The target is an HTH araC/xylS-type domain-containing protein from Zunongwangia.

Target sequence: MDKSEHSSSQLNYIDYGMALEYSRLLDKIMQREKFYLIQNLKIDEISKHLMLTSKELDYILQKAKRKSFNQYLDDLRVTEVKEMINIPEYENCDLECLAESCGFSNFNDFESALCRVYNTNPQEFREQFIEQDV

Starting minibinder sequence: MRRSRRELRRELRRLRRQIKRHHLALLRRLERFRGRFYGREFERGGGRFFRFIRRRRRRARRYLLEQSDQDPEFKELRRLRKRYYRVARQL

Predicted structure:
């Protein structure tokens, strides 16, 4: 029971259809509650809220989205940063500060998520997504 | 003598169906739940973005920390998962 090889085989009761349903529920909850804005959010805090084990949630994310829990959070966080930089009040805000406010605990994770989600880097990010007609 | 492999696989299929049924019931309950802490509402009376985010974080973490293990559906799922693991180990 304690061997890792047996752990993944013991989740076979979660088929792809069930994984998709929970994945869609998770997306809806995250969109409404924005739990990803919490820095250092642990997988067990979310899995417990969904009445799942951490292993079940990790398996669901792998099966439905091919992401780890932290990748899933960071991809949501970087989308929030993109939306925030388009608000005039925050147009000139330091990206490191904005990323931290959106839940990133370090800038390297933000850079990785930018690359993964928007195929860009911090220097080009503002040029690509804040450019105005004038 | 223990159960045959065929009997154990039948029991696993039965447990899998039960676990799936309880997961779907839980999923339907969670979809009906509308969080009271949060919509996509920006702060009325206009705090700046960072004040909004800090308050949102505190409310969200407090809500998550109030989770209870006493839900009957969660207890039943836990029982079924343990039984599933025990049967699966015999194969």
């Amino acid at each position: 029971m304690d061997k890792s090889e047996h752990s993944s085989s013991q989740l076979n009761y979660i088929d792809y259809g069930m994984a998709l349903e929970y994945s869609r529920l998770l997306d809806k909850i995250m969109q409404r509650e924005k739990f990803y804005l919490i820095q250092n959010l642990k997988i067990d805090e979310i899995s417990k809220h969904l009445m799942l084990t951490s292993k079940e949630l990790d398996y669901i994310l792998q099966k439905a989205k091919r992401k780890s829990f932290n990748q899933y959070l960071d991809d949501l966080r970087v989308t929030e940063v993109k939306e925030m930089i388009n608000i005039p009040e925050y147009e000139n805000c330091d990206l490191e500060c904005l990323a931290e406010s959106c839940g990133f605990s370090n800038f390297n994770d933000f850079e990785s998520a930018l690359c993964r989600v928007y195929n860009t880097n911090p220097q080009e990010f503002r040029e690509q997504f804040i450019e105005q007609d004038v | 003598m223990r159960r045959s492999r065929r009997e154990l696989r039948r029991e696993l299929r039965r447990l899998r169906r039960q676990i799936k049924r309880h997961h779907l019931a839980l999923l339907r309950r969670l979809e009906r739940f509308r969080g009271r802490f949060y919509g996509r509402e920006f702060e009325r009376g206009g705090g700046r973005f960072f004040r909004f985010i800090r308050r949102r974080r505190r409310r969200a973490r407090r809500y998550l920390l109030e989770q209870s293990d006493q839900d009957p559906e969660f207890k039943e799922l836990r029982r079924l998962r343990k039984r599933y693991y025990r049967v699966a180990r015999q194969l």

All structures and binding effects described here are computed predictions, and none has been measured in an experiment.

## Round 1: H23→Q

The swap H23→Q, in the binder's first helix, is predicted to be deleterious, so the starting design remains the template, the best design so far and the one each swap is made on. H23 rests against the target's M18 and Y22 and hydrogen-bonds to Y22. With glutamine, the binder cannot be placed reliably. Glutamine can also form hydrogen bonds, which suggests that the flat, rigid ring of histidine matters here.

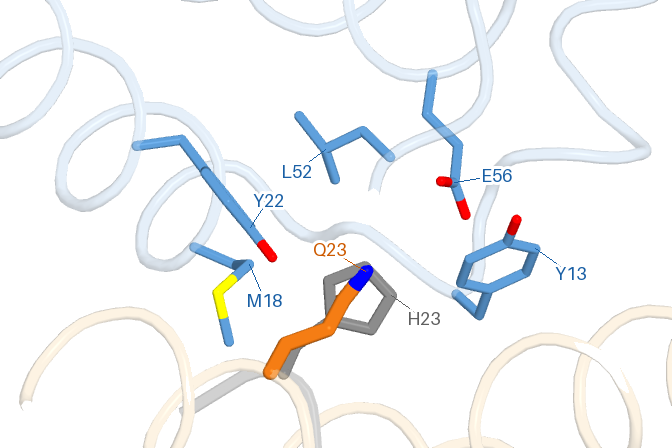
H23→Q near the target's M18 and Y22, with the old side chain in gray, the new one in orange and target residues in blue. These views use one predicted model apiece and draw its polar contacts as dashes; the text follows the consensus of the predictions, so the two can differ.

## Round 2: R61→Q

In the second helix, R61→Q is predicted to be neutral, and the template stands. The arginine leans on the target's I38, hydrogen-bonds to the backbone of Q39 and forms a salt bridge with E45. Glutamine keeps only the I38 contact. The polar links seem to add little, as often happens where water competes for the same groups.

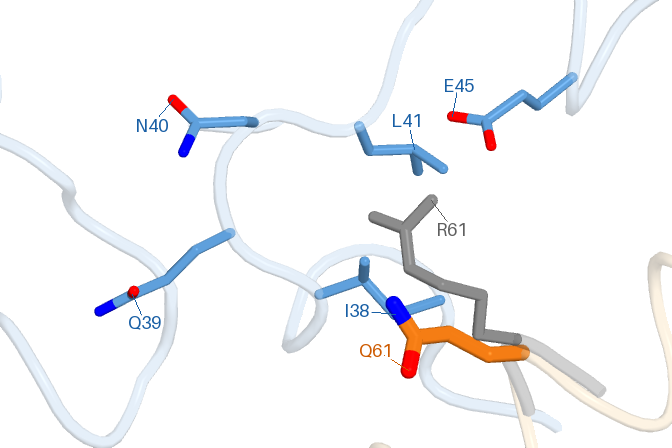
R61→Q with the target's I38, Q39 and E45.

## Round 3: F37→N

F37→N, in the first helix, brings no predicted change and is not kept. The phenylalanine only grazes the target's E33, and asparagine finds no lasting partner. A large aromatic ring probably contributes little when there is almost no target surface beneath it.

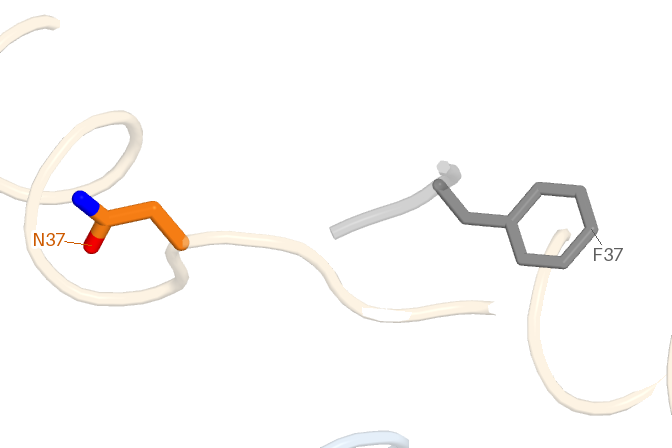
F37→N, with the old binder overlaid on the new pose and no target residue near enough to draw.

## Round 4: R16→M

A predicted loss follows R16→M in the first helix, and the swap is dropped. R16 lies against the target's Y13, whereas the methionine variant has no dependable binding arrangement. Methionine is long and flexible but lacks arginine's flat, charged guanidinium tip, a group well suited to an aromatic neighbor. That is a plausible cause of the loss.

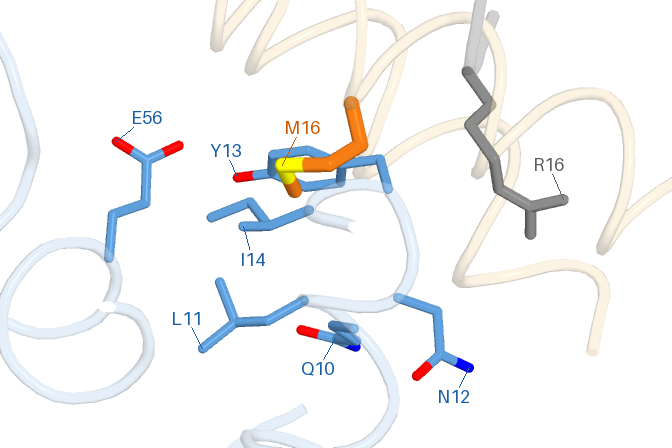
R16→M, overlaid on the earlier design's pose, near the target's Y13, I14 and E56.

## Round 5: L30→G

L30→G is predicted to be tolerated, with no advantage over the template. This first-helix leucine touches the target's L25 and L50, and glycine makes no steady contact. Removing a hydrophobic side chain and putting glycine in a helix would usually both carry a cost. The contacts do not explain why none appears.

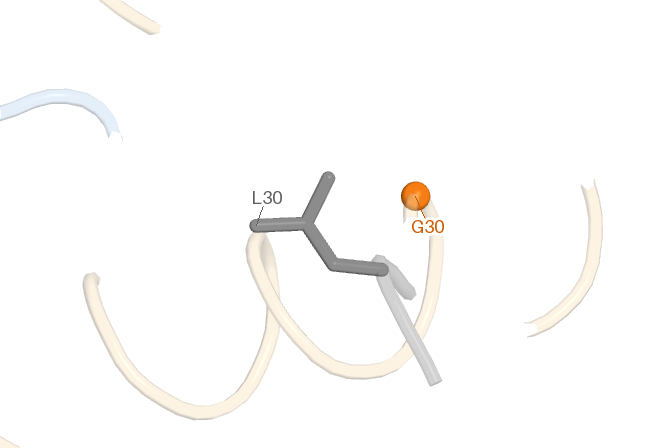
L30→G, with the old binder overlaid on the new pose and no target residue within drawing range.

## Round 6: D71→P

The prediction for D71→P is neutral, leaving the template as it is. In the loop before the third helix, aspartate and proline both touch the target's M51. A methionine offers no charge for aspartate to pair with, and the loop apparently has room for proline's restricted backbone.

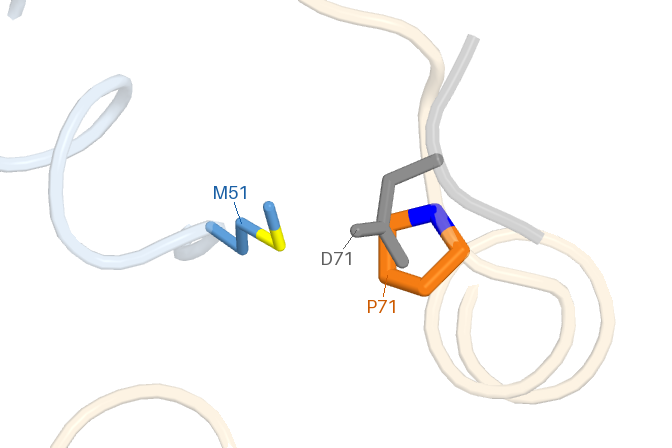
D71→P beside the target's M51.

## Round 7: L77→E

In the third helix, L77→E is predicted to be damaging and is discarded. The leucine only brushes the target's M51, yet with glutamate the binder's placement becomes uncertain. So slight a contact hardly accounts for the result. The new charge may sit poorly near M51, or the leucine may help hold the binder's own helices together.

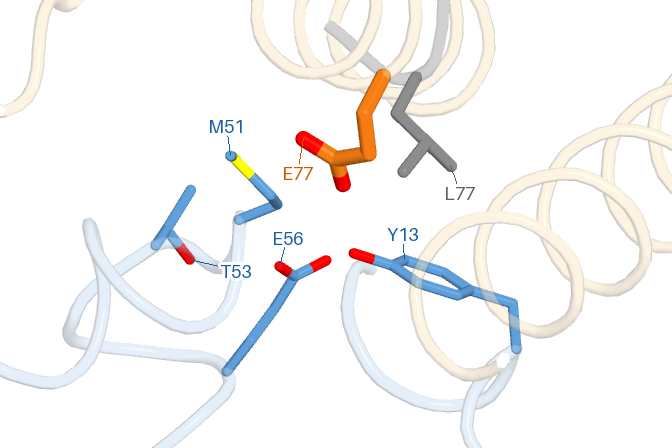
L77→E with the target's Y13, M51, T53 and E56.

## Round 8: F37→K

F37→K is predicted to be neutral, and the template keeps its phenylalanine. The faint contact with the target's E33 disappears, and lysine forms no stable salt bridge in its place. Aromatic, polar and positive side chains all fare alike here, suggesting that the position lies outside the working interface.

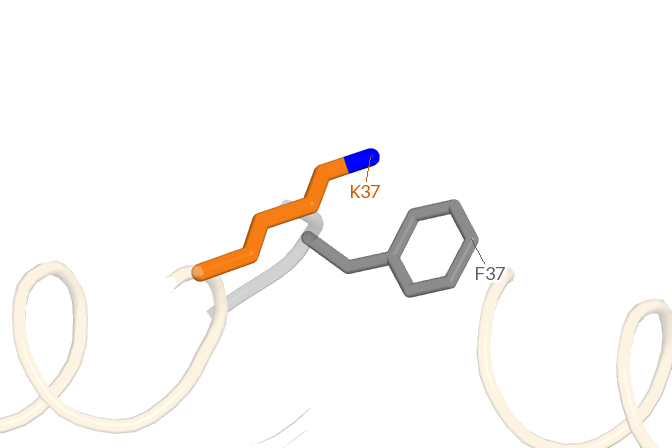
F37→K, with the old binder overlaid on the new pose and no target residue close enough to show.

## Round 9: R56→N

Neither a gain nor a loss is predicted for R56→N in the second helix, so it is set aside. R56 hydrogen-bonds to the backbone of the target's R32, while the shorter asparagine has no steady contact. Meanwhile the binder's F49 moves from the target's M84 and Y90 to K34 and L37. This rearrangement may offset the missing bond.

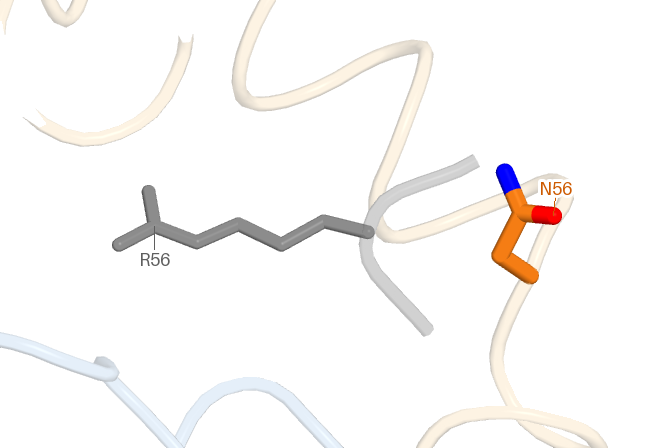
R56→N, with the old binder overlaid on the new pose and no target residue in range.

## Round 10: F49→L

F49→L, in the loop before the second helix, is predicted to be tolerated but does not displace the template. Leucine covers the target's M84 and Y90 as phenylalanine does, although the backbone hydrogen bond to Y90 is lost. A hydrophobic side chain seems sufficient here, with or without a ring.

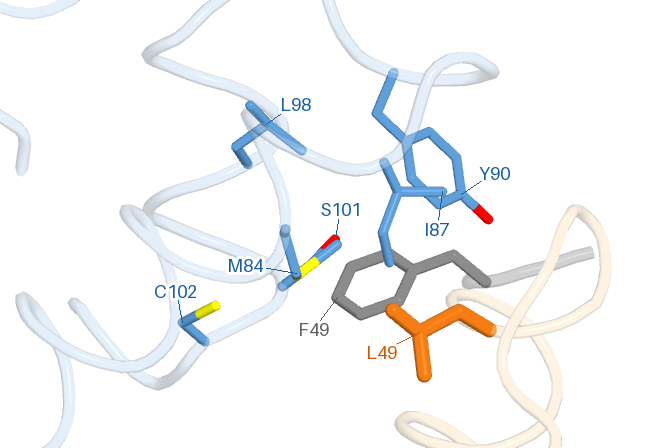
F49→L among the target's M84, I87, Y90 and L98.

## Round 11: L64→Q

L64→Q, in the second helix, gives a predicted loss and is not carried forward. The leucine nestles among the target's F35, I46 and H49, and the glutamine variant yields no trustworthy model of the complex. The side chains are similar in size, so polarity is the likely problem: an amide gives up bound water to enter such a largely nonpolar site and gets little in return.

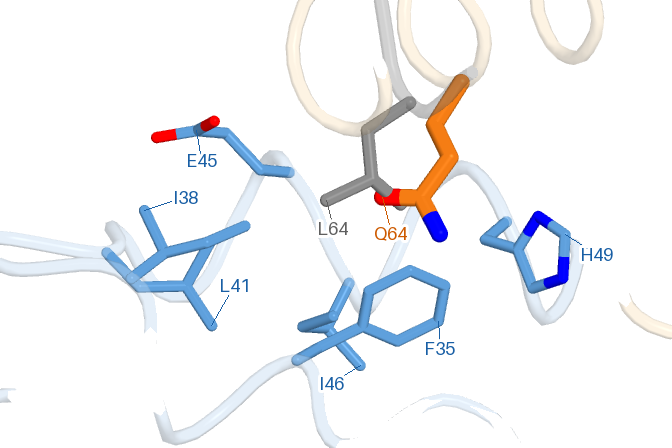
L64→Q among the target's F35, I38, I46 and H49.

## Round 12: I53→R

The second-helix swap I53→R is predicted to be beneficial, and the variant becomes the template. Isoleucine touches only the target's L37. Arginine preserves that contact, extends to S101 and forms a salt bridge with E80. Its hydrocarbon stem can do the work of a hydrophobic residue while its tip reaches an acid, a combination that probably explains the gain.

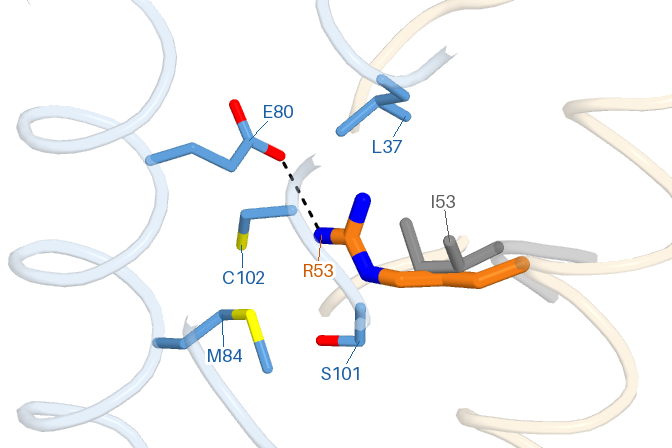
I53→R with the target's L37, E80, M84 and S101.

## Round 13: F42→Y

For F42→Y, late in the first helix, the predicted effect is neutral, and the template carrying R53 stays. Here phenylalanine lies against the target's K34 and L37, whereas tyrosine holds no persistent contact. The added hydroxyl finds no partner on the target, and the ring's earlier contacts appear dispensable.

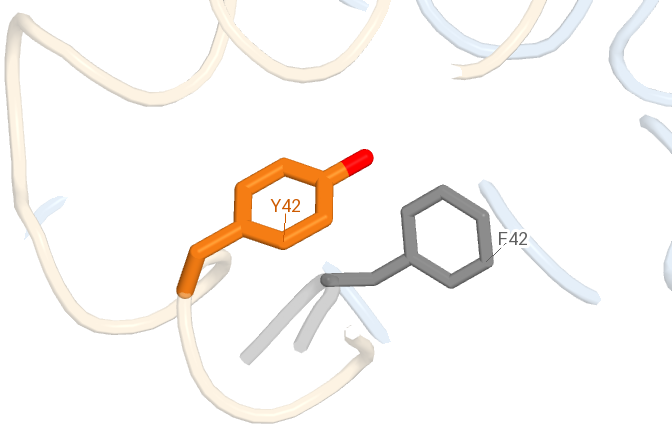
F42→Y, with the old binder overlaid on the new pose and no target residue near enough to appear.

## Round 14: K20→D

K20→D, in the first helix, produces a predicted gain and joins R53 in the template. Before the swap, lysine touches the target's M18 and forms a salt bridge with E21. Aspartate gives up that bridge but keeps M18, and it both contacts Y22 and hydrogen-bonds to it. One helical turn away, the binder's R16 gains a salt bridge with the target's E56.

A short carboxylate is a good acceptor for a tyrosine hydroxyl. The benefit may come from this bond, from the repositioning of R16, or from both.

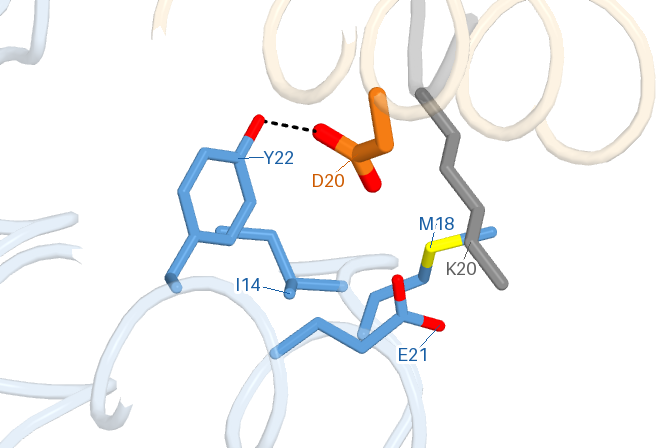
K20→D with the target's M18, E21 and Y22.

## Round 15: S68→R

In the loop after the second helix, S68→R is predicted to be advantageous, so the template now carries D20, R53 and R68. Serine has no regular contact with the target. Arginine reaches the target's H49, lying against it and hydrogen-bonding to its backbone. The longer side chain seems to extend the patch already held by the binder's L64. Other changes may contribute, including a new salt bridge between the binder's R34 and the target's E33.

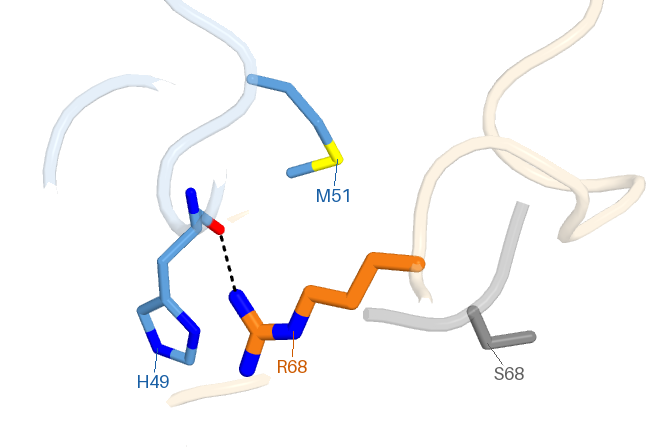
S68→R near the target's H49 and M51, with the old binder overlaid on the new pose.

## Round 16: L27→R

A large predicted loss comes with L27→R in the first helix, and the swap is rejected. Leucine sits against the target's Y22 and L25. Arginine leaves them for a salt bridge with E21, the binder shifts, and its L12, R13 and R16 all lose contact with the target's Y13. The leucine probably fixes the position of the whole helix. Unlike the arginine in round 12, this one gains an ion pair at the expense of the existing hydrophobic fit.

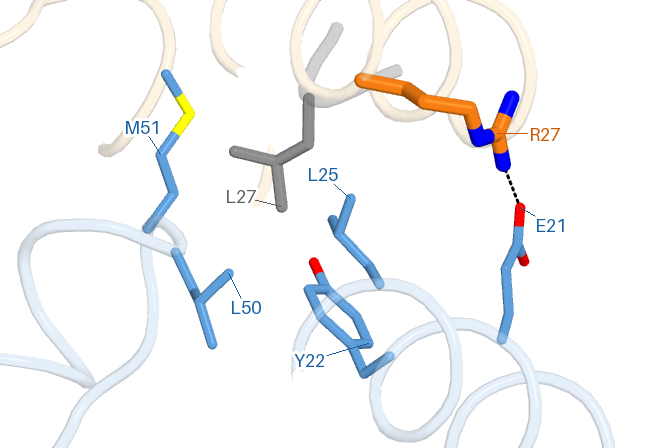
L27→R with the target's E21, Y22 and L25.

## Round 17: R16→K

R16→K is predicted to be deleterious, and the template retains arginine. By now R16 touches the target's Y13 and I14 and pairs with E56. Lysine instead contacts L11 and Y13 and hydrogen-bonds to their backbones, giving up the salt bridge, while the binder's L12 and R13 come away from Y13. Since methionine also gives a predicted loss, neither length nor positive charge seems enough, which points to the guanidinium group itself.

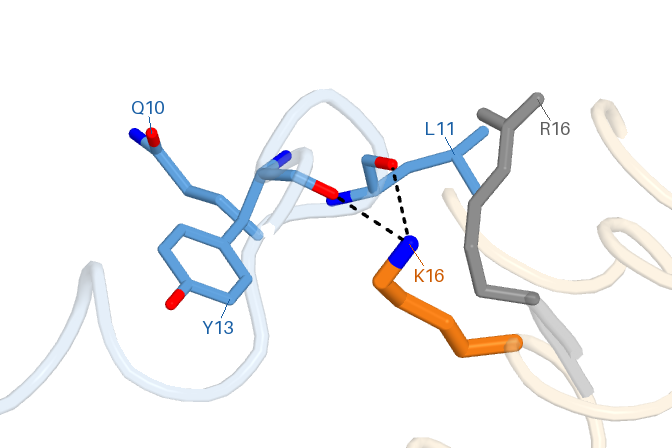
R16→K near the target's Q10, L11 and Y13, with the old binder overlaid on the new pose.

## Round 18: R61→K

R61→K makes no appreciable predicted difference and is not adopted. In this template, R61 contacts only the target's I38, and lysine does the same. Together with the glutamine result, this suggests that the side chain's stem supplies the contact and that its end group matters little.

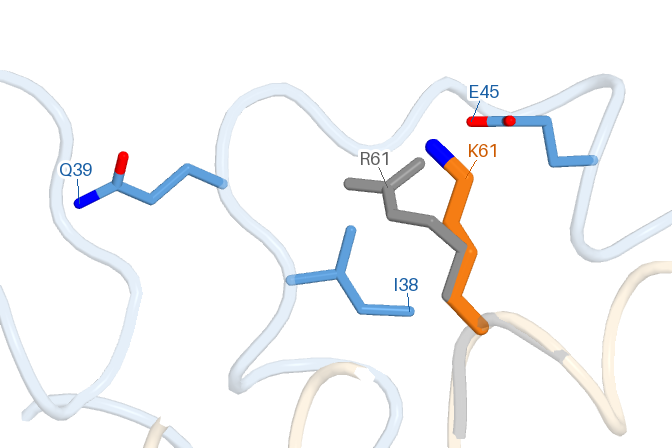
R61→K with the target's I38, Q39 and E45.

## Round 19: R44→P

At the end of the first helix, R44→P is predicted to be tolerated without improving on the template. Neither residue makes a sustained contact with the target. The binder's nearby R48 loses its contacts with the target's I87 and Y90, while the binder's F49 picks up M84. Proline may be accommodated because the helix is about to give way to a glycine-rich loop.

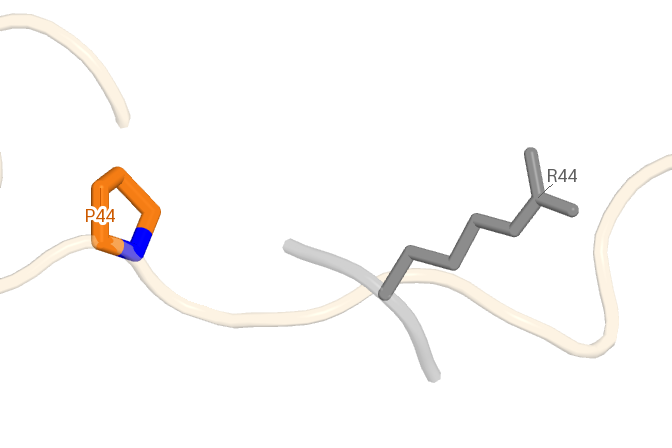
R44→P, with the old binder overlaid on the new pose and no target residue close enough to draw.

## The resulting design

The best design is the template from round 15, combining I53→R, K20→D and S68→R. It shows a large predicted gain over the starting design, and its interface is modelled with confidence.

Final sequence: MRRSRRELRRELRRLRRQIDRHHLALLRRLERFRGRFYGREFERGGGRFFRFRRRRRRRARRYLLEQRDQDPEFKELRRLRKRYYRVARQL

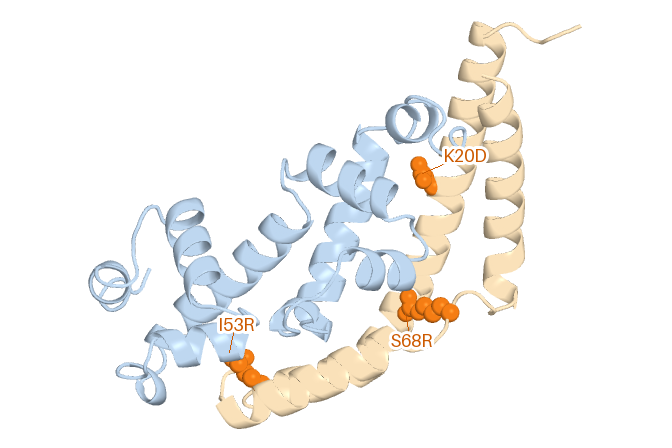
The whole final complex, with the target in pale blue, the binder in pale orange and the side chains that differ from the start as orange spheres.

## What the target wants

Along the binder's first helix, the predictions favor arginine at 16, against the target's Y13 and within reach of E56. They favor aspartate at 20 and histidine at 23, both hydrogen-bonding to the target's Y22, and leucine at 27 against Y22 and L25.

In and just beyond the second helix, they favor leucine at 64, among the target's F35, I46 and H49, and arginines at 53 and 68, reaching the target's E80 and H49 respectively. The binder's F50 and R57 also engage the target extensively in the model, but neither was swapped, so their requirements are untested. Binder positions 30, 37, 42, 44, 49, 56, 61 and 71 accept the replacements tried with little predicted effect.

The predictions disfavor polar or charged replacements for the binder's L27, L64 and L77, as well as look-alike substitutes for R16 and H23. A salt bridge alone is a poor guide, since one accompanies the predicted gain at 53 and another the large predicted loss at 27. What the predictions favor is a polar contact that adds to the hydrophobic fit while leaving it intact.